Substitutions in a nanobody modelled against ComFB

The surface this nanobody covered on the Eubacteriales competence protein ComFB took in a helix near the N-terminus, the strand leading into it, and a loop and helix further along the chain. It mixed exposed hydrophobic side chains with acidic and basic ones. All structures and binding outcomes here came from computation, and none was measured.

Target: MHLFNVMETLVMDVIDETVKQKKLCDCPRCRLDTAAIALNNLPPVYVVTAEGQSIKSNFSQYRIDAMRMVAKAVEVVKHQPHHKAGA

Starting nanobody: QVQLQESGGGLVQAGGSLRLSCTASGRTFSLKTMGWFRQAPGKEREFVATVFWKQGLTDYADSVKGRFTISRDNAKNTVYLQMNSLKPEDTAVYYCAAARRLTMDDESEYDYWGQGTQVTVSS

Backbone model:
Amino acid sequence: MHLFNVMETLVMDVIDETVKQKKLCDCPRCRLDTAAIALNNLPPVYVVTAEGQSIKSNFSQYRIDAMRMVAKAVEVVKHQPHHKAGA
Amino acid sequence: QVQLQESGGGLVQAGGSLRLSCTASGRTFSLKTMGWFRQAPGKEREFVATVFWKQGLTDYADSVKGRFTISRDNAKNTVYLQMNSLKPEDTAVYYCAAARRLTMDDESEYDYWGQGTQVTVSS
Repeated sequence: MHLFNVMETLVMDVIDETVKQKKLCDCPRCRLDTAAIALNNLPPVYVVTAEGQSIKSNFSQYRIDAMRMVAKAVEVVKHQPHHKAGA
Repeated sequence: QVQLQESGGGLVQAGGSLRLSCTASGRTFSLKTMGWFRQAPGKEREFVATVFWKQGLTDYADSVKGRFTISRDNAKNTVYLQMNSLKPEDTAVYYCAAARRLTMDDESEYDYWGQGTQVTVSS
């Protein structure tokens, strides 16, 4: 049993997919910069992993919100040269 | 190219307990969610429980919450469904399902399905 932010899990999952699609550089800095920007602009969804409040009815919306915010964060990261990106 | 094998179904009296198992084989590293669905005769298949494979987050259908517990053993590529306080309305074929994405009660997002195991709860 532990405290869990559903949005953090979703954002990291969406970033993984974004990197697979070559829309974001696969380096730790780009991944973490993207995550930080996205999470700072999303309401957190804290739950307890055992016997916590059900989130299933809202889960699709949480995923949509995460996808939208990651997309915005990717555009910010692409235009901030914190490293030498290949594309 | 994931195969799911359920076991543990059977006949049990109302108020009793049963534990289902589902073992995944093949390219299991791609799995992000495992879950259980069930289908009673003449009814549509319905969601029962889900668990995020890596994170351990769970959720349940309202009708089983507090009575059923989903758990997983990542080392054995196995998910379990502990069913307590069973009722005749829990009678159904129970299906194990797995998804390559994080999902919950949307059965269309599950990529792999087992053949099902019959659970019958007598009064």

Numbering runs sequentially along each chain, not by an antibody scheme. Each round was built on, and compared with, the best design so far, called the incumbent. At the outset, binder F52 lay against target T9 and F59, and M104 against target I55, K56 and F59. Binder K32 and E109 formed salt bridges with target D13 and R63, respectively.

1. Binding-wise, the D59E variant was predicted to be essentially unchanged. In CDR2, D59 had hydrogen-bonded to target S54 and the backbone of I55 and K56, while resting against S54 and K56. Glutamate preserved all of this, so the site apparently had room for an extra methylene. The starting design remained the incumbent.

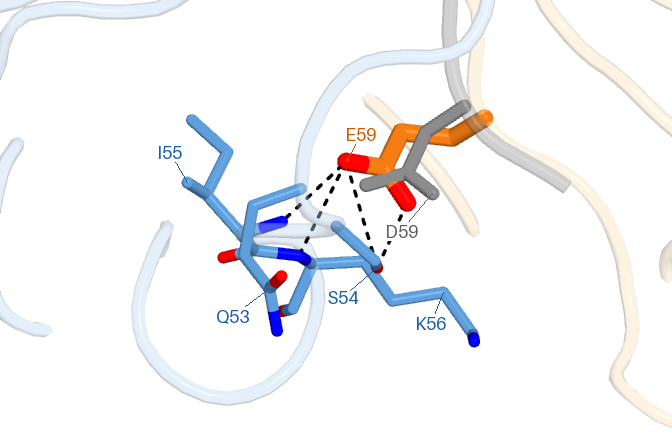
D59E beside target Q53, S54, I55 and K56, with the old side chain gray, the new one orange and target residues blue. In every panel, a dashed line is a polar contact in that particular model; a bond that most other predictions lack is treated as absent in the text.

2. Carrying K32Y+D105W, the binder formed a far weaker predicted interaction, and the pair was dropped. K32 in CDR1 had paired with target D13, and D105 in CDR3 had touched target K56. The variant could not be placed reliably on the target. Trading charges for bulky rings may have cost both attraction and fit, but neither substitution could be blamed individually.

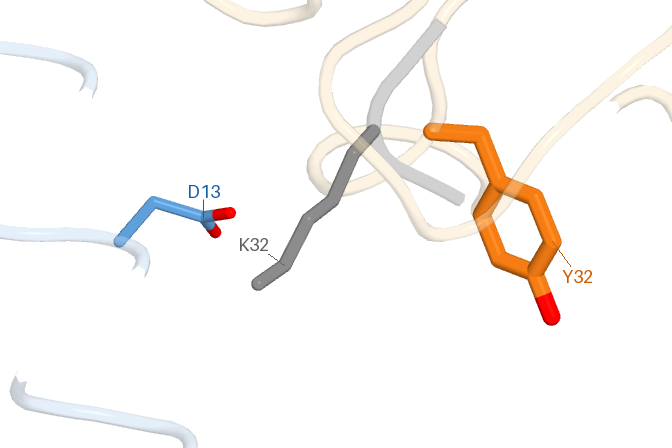
K32Y near target D13, with the variant laid onto the earlier design's pose.

3. With L102N+M104L in CDR3, predicted affinity rose. L102 had touched target D13 and made a backbone hydrogen bond to R63. Asparagine kept these, reached target T9 and added a backbone hydrogen bond to D13. L104 retained methionine's contacts with target K56 and F59, though not I55. Elsewhere, binder K32 gained a salt bridge to target D16 and L57 reached T49 and G52, while D59 lost S54 and F47 lost K56. A small polar residue plausibly suited the polar helix face, although the credit belonged to the pair. Both were carried forward.

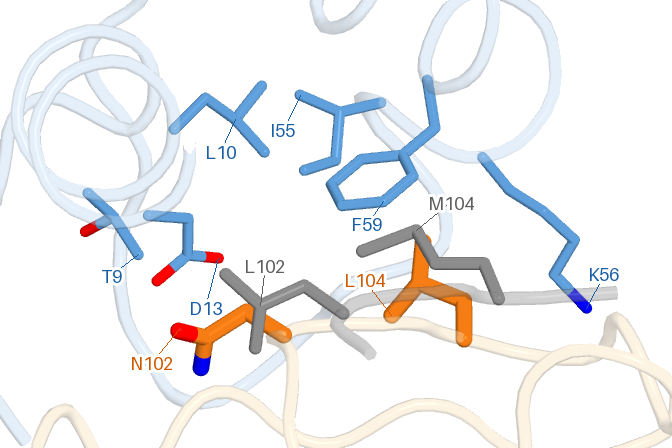
L102N+M104L with target T9, L10, D13, I55, K56 and F59.

4. As for F52L, the binder ended up binding far worse in the model. The CDR2 phenylalanine had lain against target F4, T9 and F59, whereas leucine held no lasting contact. New hydrogen bonds from binder Q55 to T9 and N102 to D13 did not compensate. Leucine was probably too small to span this largely hydrophobic patch, and F52 stayed.

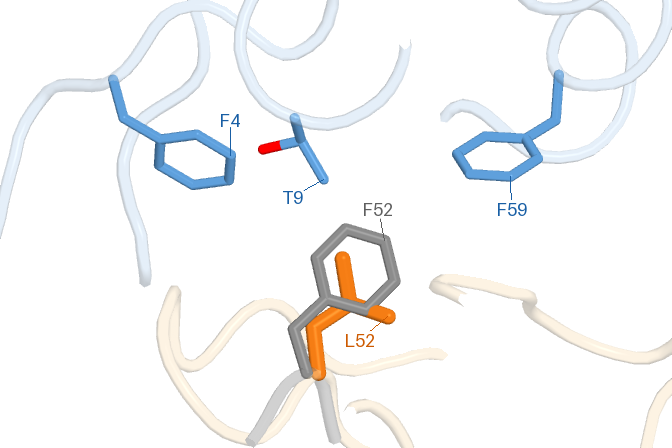
F52L with target F4, T9 and F59.

5. The T58W variant was computed to be severely impaired and was discarded. T58 in CDR2 had made backbone-to-backbone hydrogen bonds with target T49 and G52. Tryptophan instead leaned on target A50 and E51, and binder L57 lost T49. The large ring may have displaced this stretch from the target loop.

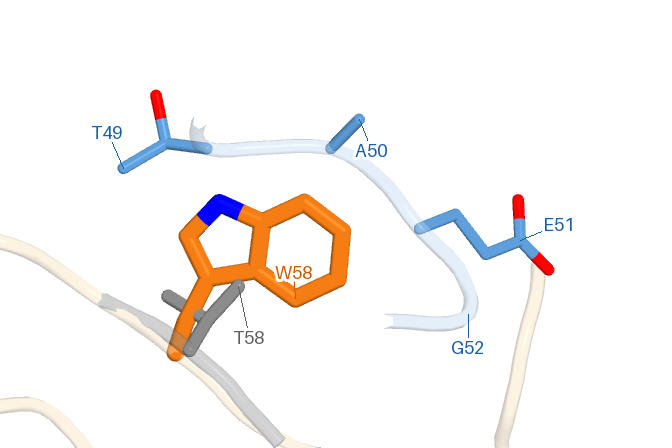
T58W with target T49, A50, E51 and G52.

6. Carrying F52W, the binder formed a stronger predicted interaction and became the incumbent. Tryptophan kept target F4, T9 and F59 and extended to I55, suggesting that a broader aromatic face covered the patch better. A salt bridge from binder E109 to target R63 was gained, although binder R100 came near the like-charged target K20. Binder L57 lost T49 and G52, and T58 lost its bond to T49, so that bond was evidently dispensable here.

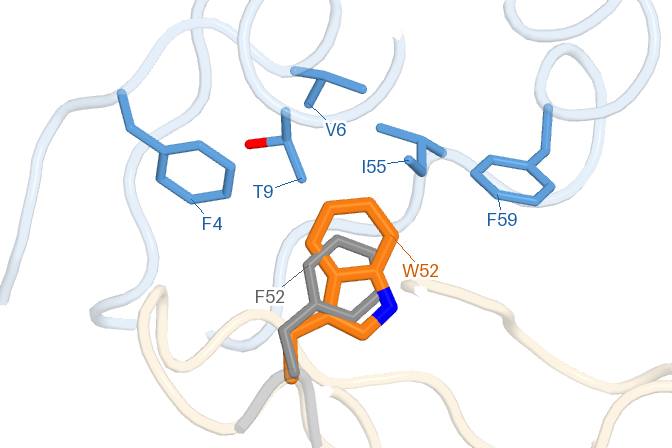
F52W with target F4, V6, T9, I55 and F59.

7. With W52H+N102K, expected affinity fell sharply, and neither was kept. W52 had covered the hydrophobic patch and N102 had sat against target T9 and D13, but the variant had no trustworthy bound arrangement. A smaller, more polar ring at 52 and a long cation at 102 were both plausible causes.

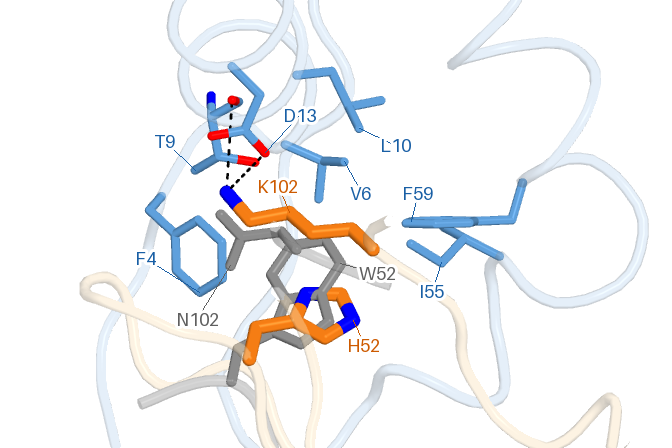
W52H+N102K with target F4, V6, T9, L10, D13, I55 and F59.

8. As for L31I+K54R+Q55E+R100L, the binder ended up with better predicted binding, and the whole set was adopted. Binder positions 31 and 54 made no stable target contact before or after. Q55 in CDR2 had touched only target F4. Glutamate also lay against T9, hydrogen-bonded to it, and made a backbone hydrogen bond to target H2. R100L in CDR3 removed the positive charge near target K20 without adding contacts. Extra hydrogen bonding and reduced repulsion were both reasonable explanations, but no substitution was tested separately.

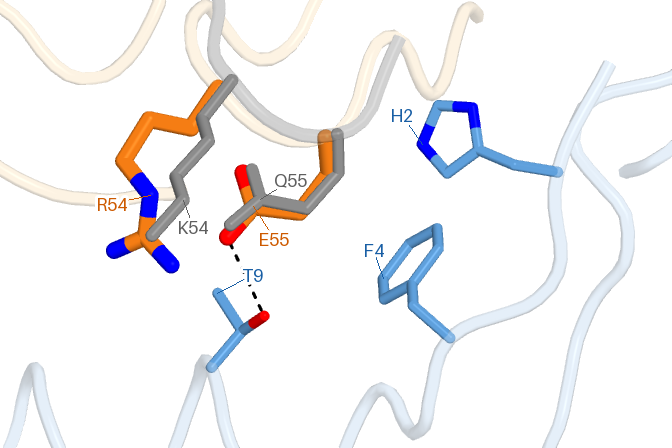
Q55E and K54R with target H2, F4 and T9.

9. Binding-wise, E55K+N102R was predicted to be heavily impaired and was rejected. K55 still touched target T9 but lost F4 and the hydrogen bonds to H2 and T9. R102 reached target L10 and formed a salt bridge with D13, giving up the backbone bond to that residue. Binder W52 picked up V6, but K32 lost D16, L57 lost I55 and D59 lost its packing against K56. The new salt bridge apparently could not offset the wider disruption.

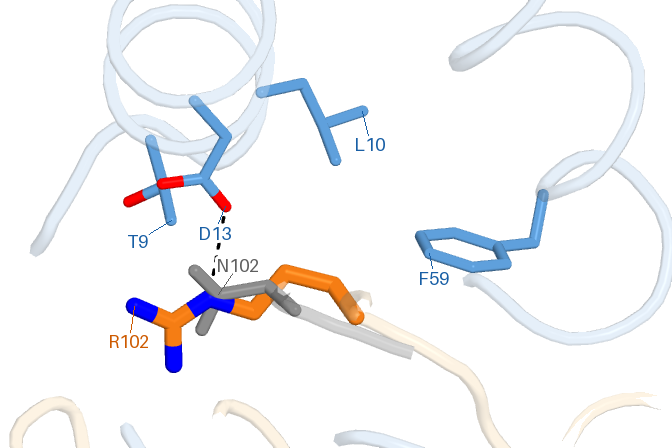
N102R with target T9, L10, D13 and F59.

10. Carrying R101T+L104G, the binder had a far weaker modelled interaction, so the incumbent stood. R101 in CDR3 had sat near the like-charged target R63, and L104 had by now settled against target I55, K56 and F59. No dependable complex emerged. Glycine would remove that hydrophobic contact and loosen the loop, perhaps outweighing any relief of repulsion.

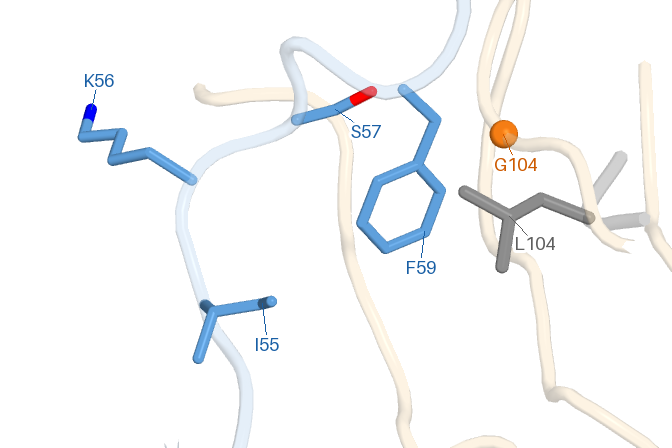
L104G with target I55, K56, S57 and F59.

11. With R101Y+D105P, predicted affinity dropped steeply, and the pair was set aside. These replaced the arginine near target R63 and the aspartate touching K56, and the binder's placement became uncertain. Proline may have distorted CDR3. However, both rounds that replaced R101 went badly, so a useful role for that arginine could not be excluded.

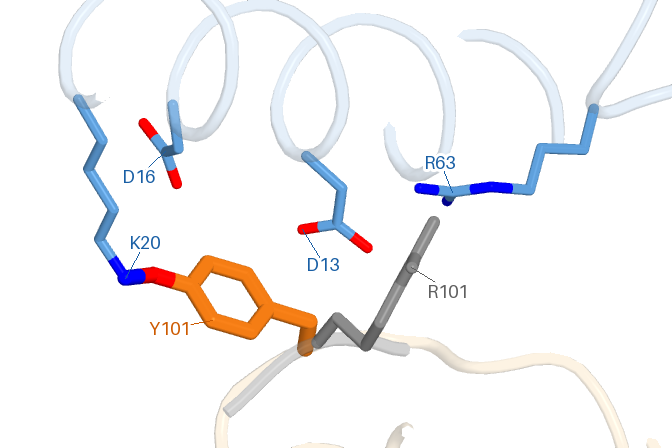
R101Y with target D13, D16, K20 and R63.

12. As for E55R+L104Y, the binder came out binding much worse in the prediction, and neither was retained. R55 kept target F4 and found a salt bridge with E8, but lost H2 and T9. Y104 kept target K56 and F59 but lost I55. Binder N102 gained a hydrogen bond to D13, while D59 and Y60 let go of K56. The larger side chains may have shifted the binder off its earlier seat.

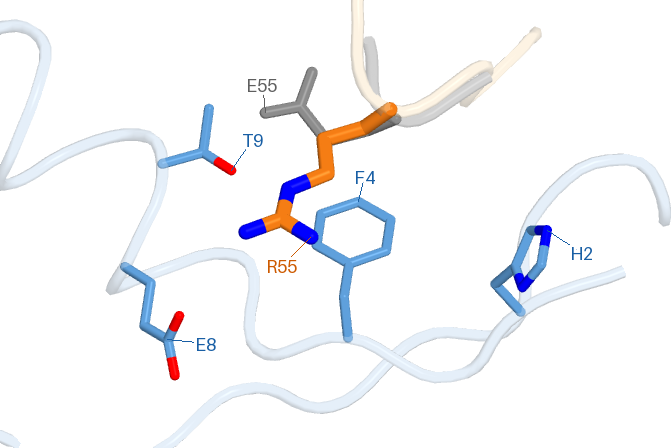
E55R with target H2, F4, E8 and T9.

13. The K32V variant was greatly impaired in its computed binding, so lysine stayed. K32 had bridged target D13 and D16, and valine made no persistent contact. Binder D59's packing and Y60's hydrogen bond at target K56 also disappeared. This single substitution suggested that the acidic pair needed a positive charge with enough reach.

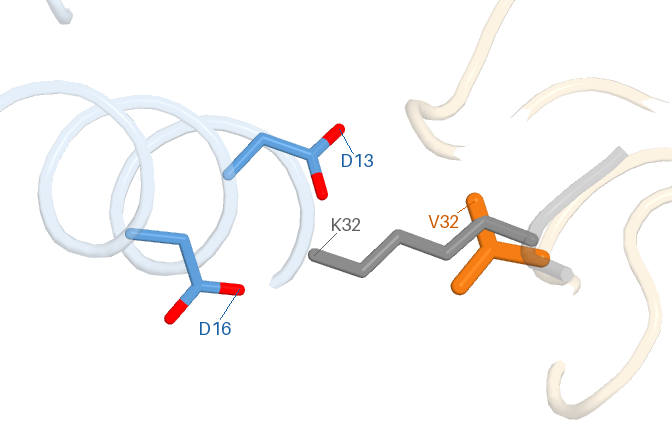
K32V with target D13 and D16.

14. Carrying N102K alone, the binder formed a far weaker predicted interaction than the incumbent, which was retained. Lysine still touched target T9 and D13 and kept the backbone bond to R63, but lost the one to D13 and formed no salt bridge. Binder D59 also lost packing against K56. With the arginine variant in round 9, this suggested that long cations fitted poorly here despite the neighbouring acid.

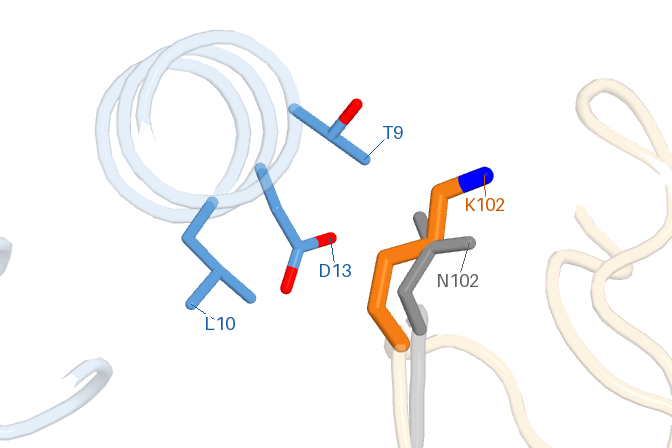
N102K with target T9, L10 and D13.

15. With E55Y, expected affinity fell, and glutamate stayed. Tyrosine touched only target F4, giving up T9 and the backbone bond to H2, although binder N102 gained a hydrogen bond to D13. Glutamate's hydrogen bonding seemed to be worth more than an aromatic neighbour for F4, consistent with the lysine and arginine variants.

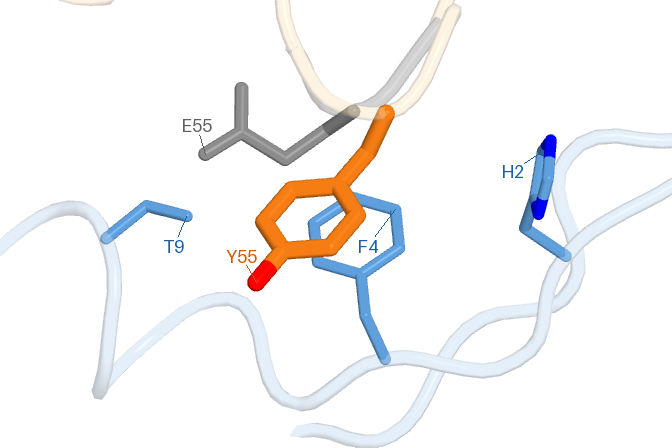
E55Y with target H2, F4 and T9.

16. As for E109D, the binder was predicted to bind about as well as before. The shorter CDR3 acid still formed the salt bridge with target R63, whose flexible side chain presumably absorbed the difference. E109 was retained.

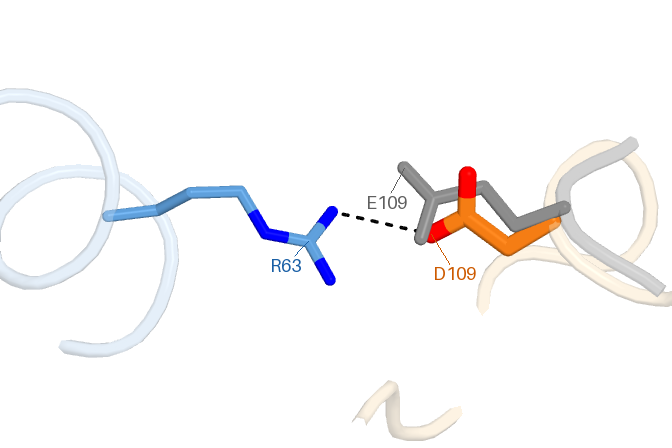
E109D with target R63.

17. Binding-wise, D59T was computed to be roughly unchanged, and D59 stayed. Aspartate had been resting against target K56 in a salt bridge. Threonine touched target G52 instead, and binder Y60 lost its backbone bond to K56. These K56 contacts therefore looked replaceable, and their loss was unlikely by itself to explain rounds 12 to 14.

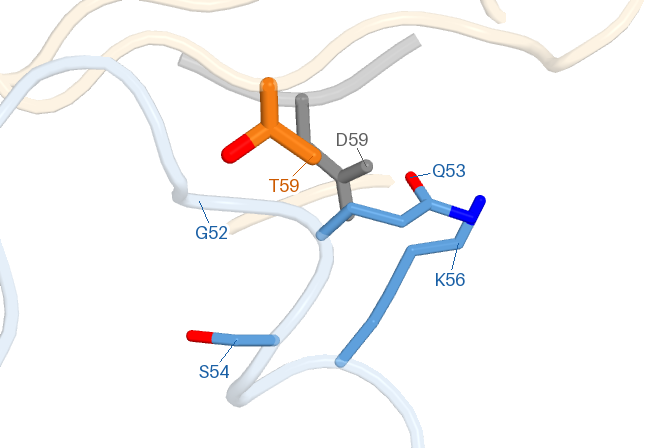
D59T with target G52, Q53, S54 and K56.

18. Carrying E55R+G56W+L57R+L104R, the binder had a far weaker predicted interaction and was not kept. E55 had bonded to target H2 and T9, G56 had grazed T49, L57 had lain against F4 and I55, and L104 against I55, K56 and F59. The model could not dock the variant convincingly. Charges replacing hydrophobic contacts, and bulk replacing glycine, offered several inseparable explanations.

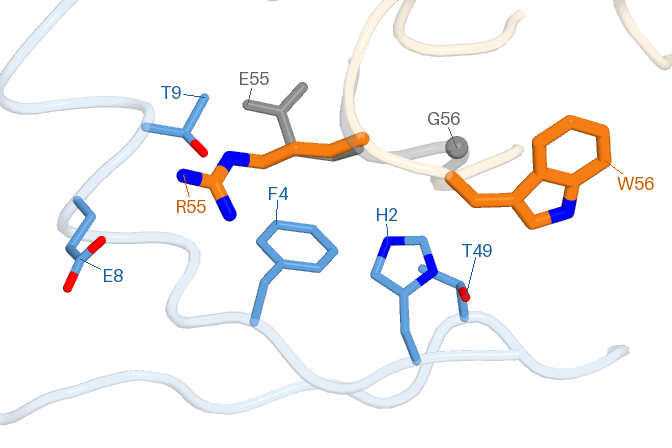
E55R and G56W near target H2, F4, E8, T9 and T49, with the variant laid onto the earlier design's pose.

The best design was the one from round 8, carrying L31I+F52W+K54R+Q55E+R100L+L102N+M104L. Its interface was modelled with confidence, and it was predicted to bind far better than the starting nanobody.

Final nanobody: QVQLQESGGGLVQAGGSLRLSCTASGRTFSIKTMGWFRQAPGKEREFVATVWWREGLTDYADSVKGRFTISRDNAKNTVYLQMNSLKPEDTAVYYCAAALRNTLDDESEYDYWGQGTQVTVSS

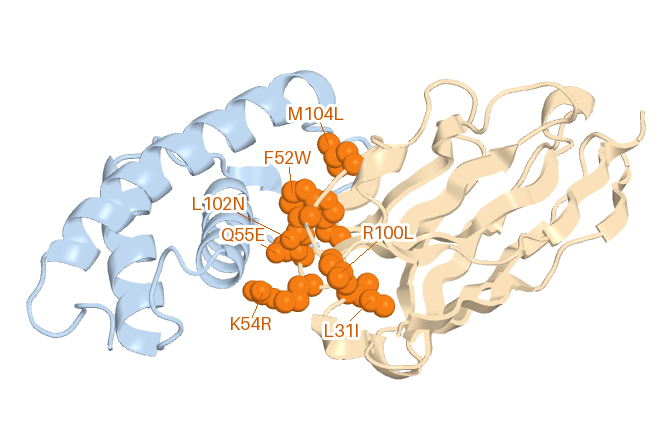
The final complex, with the target pale blue, the binder pale orange and side chains that differ from the start as orange spheres.

The predictions favored a large aromatic at binder position 52, with tryptophan the best tried, over target F4, T9, I55 and F59. Leucines at binder 57 and 104 flanked it, though neither was tested alone. Around that core, they favored lysine at 32 for target D13 and D16, glutamate at 55 for H2 and T9, and a compact asparagine at 102 against T9 and D13. Either acid served at 109 opposite target R63, and position 59 accepted aspartate, glutamate or threonine.

They disfavored shrinking 52, replacing K32 with valine, and putting tryptophan at 58, tyrosine at 55 or lysine at 102. Cations at 55, arginine at 102, and glycine, tyrosine or arginine at 104 also fared poorly, though only in combinations. In these models, a new salt bridge did not make up for disturbing the packing and hydrogen bonds already in place.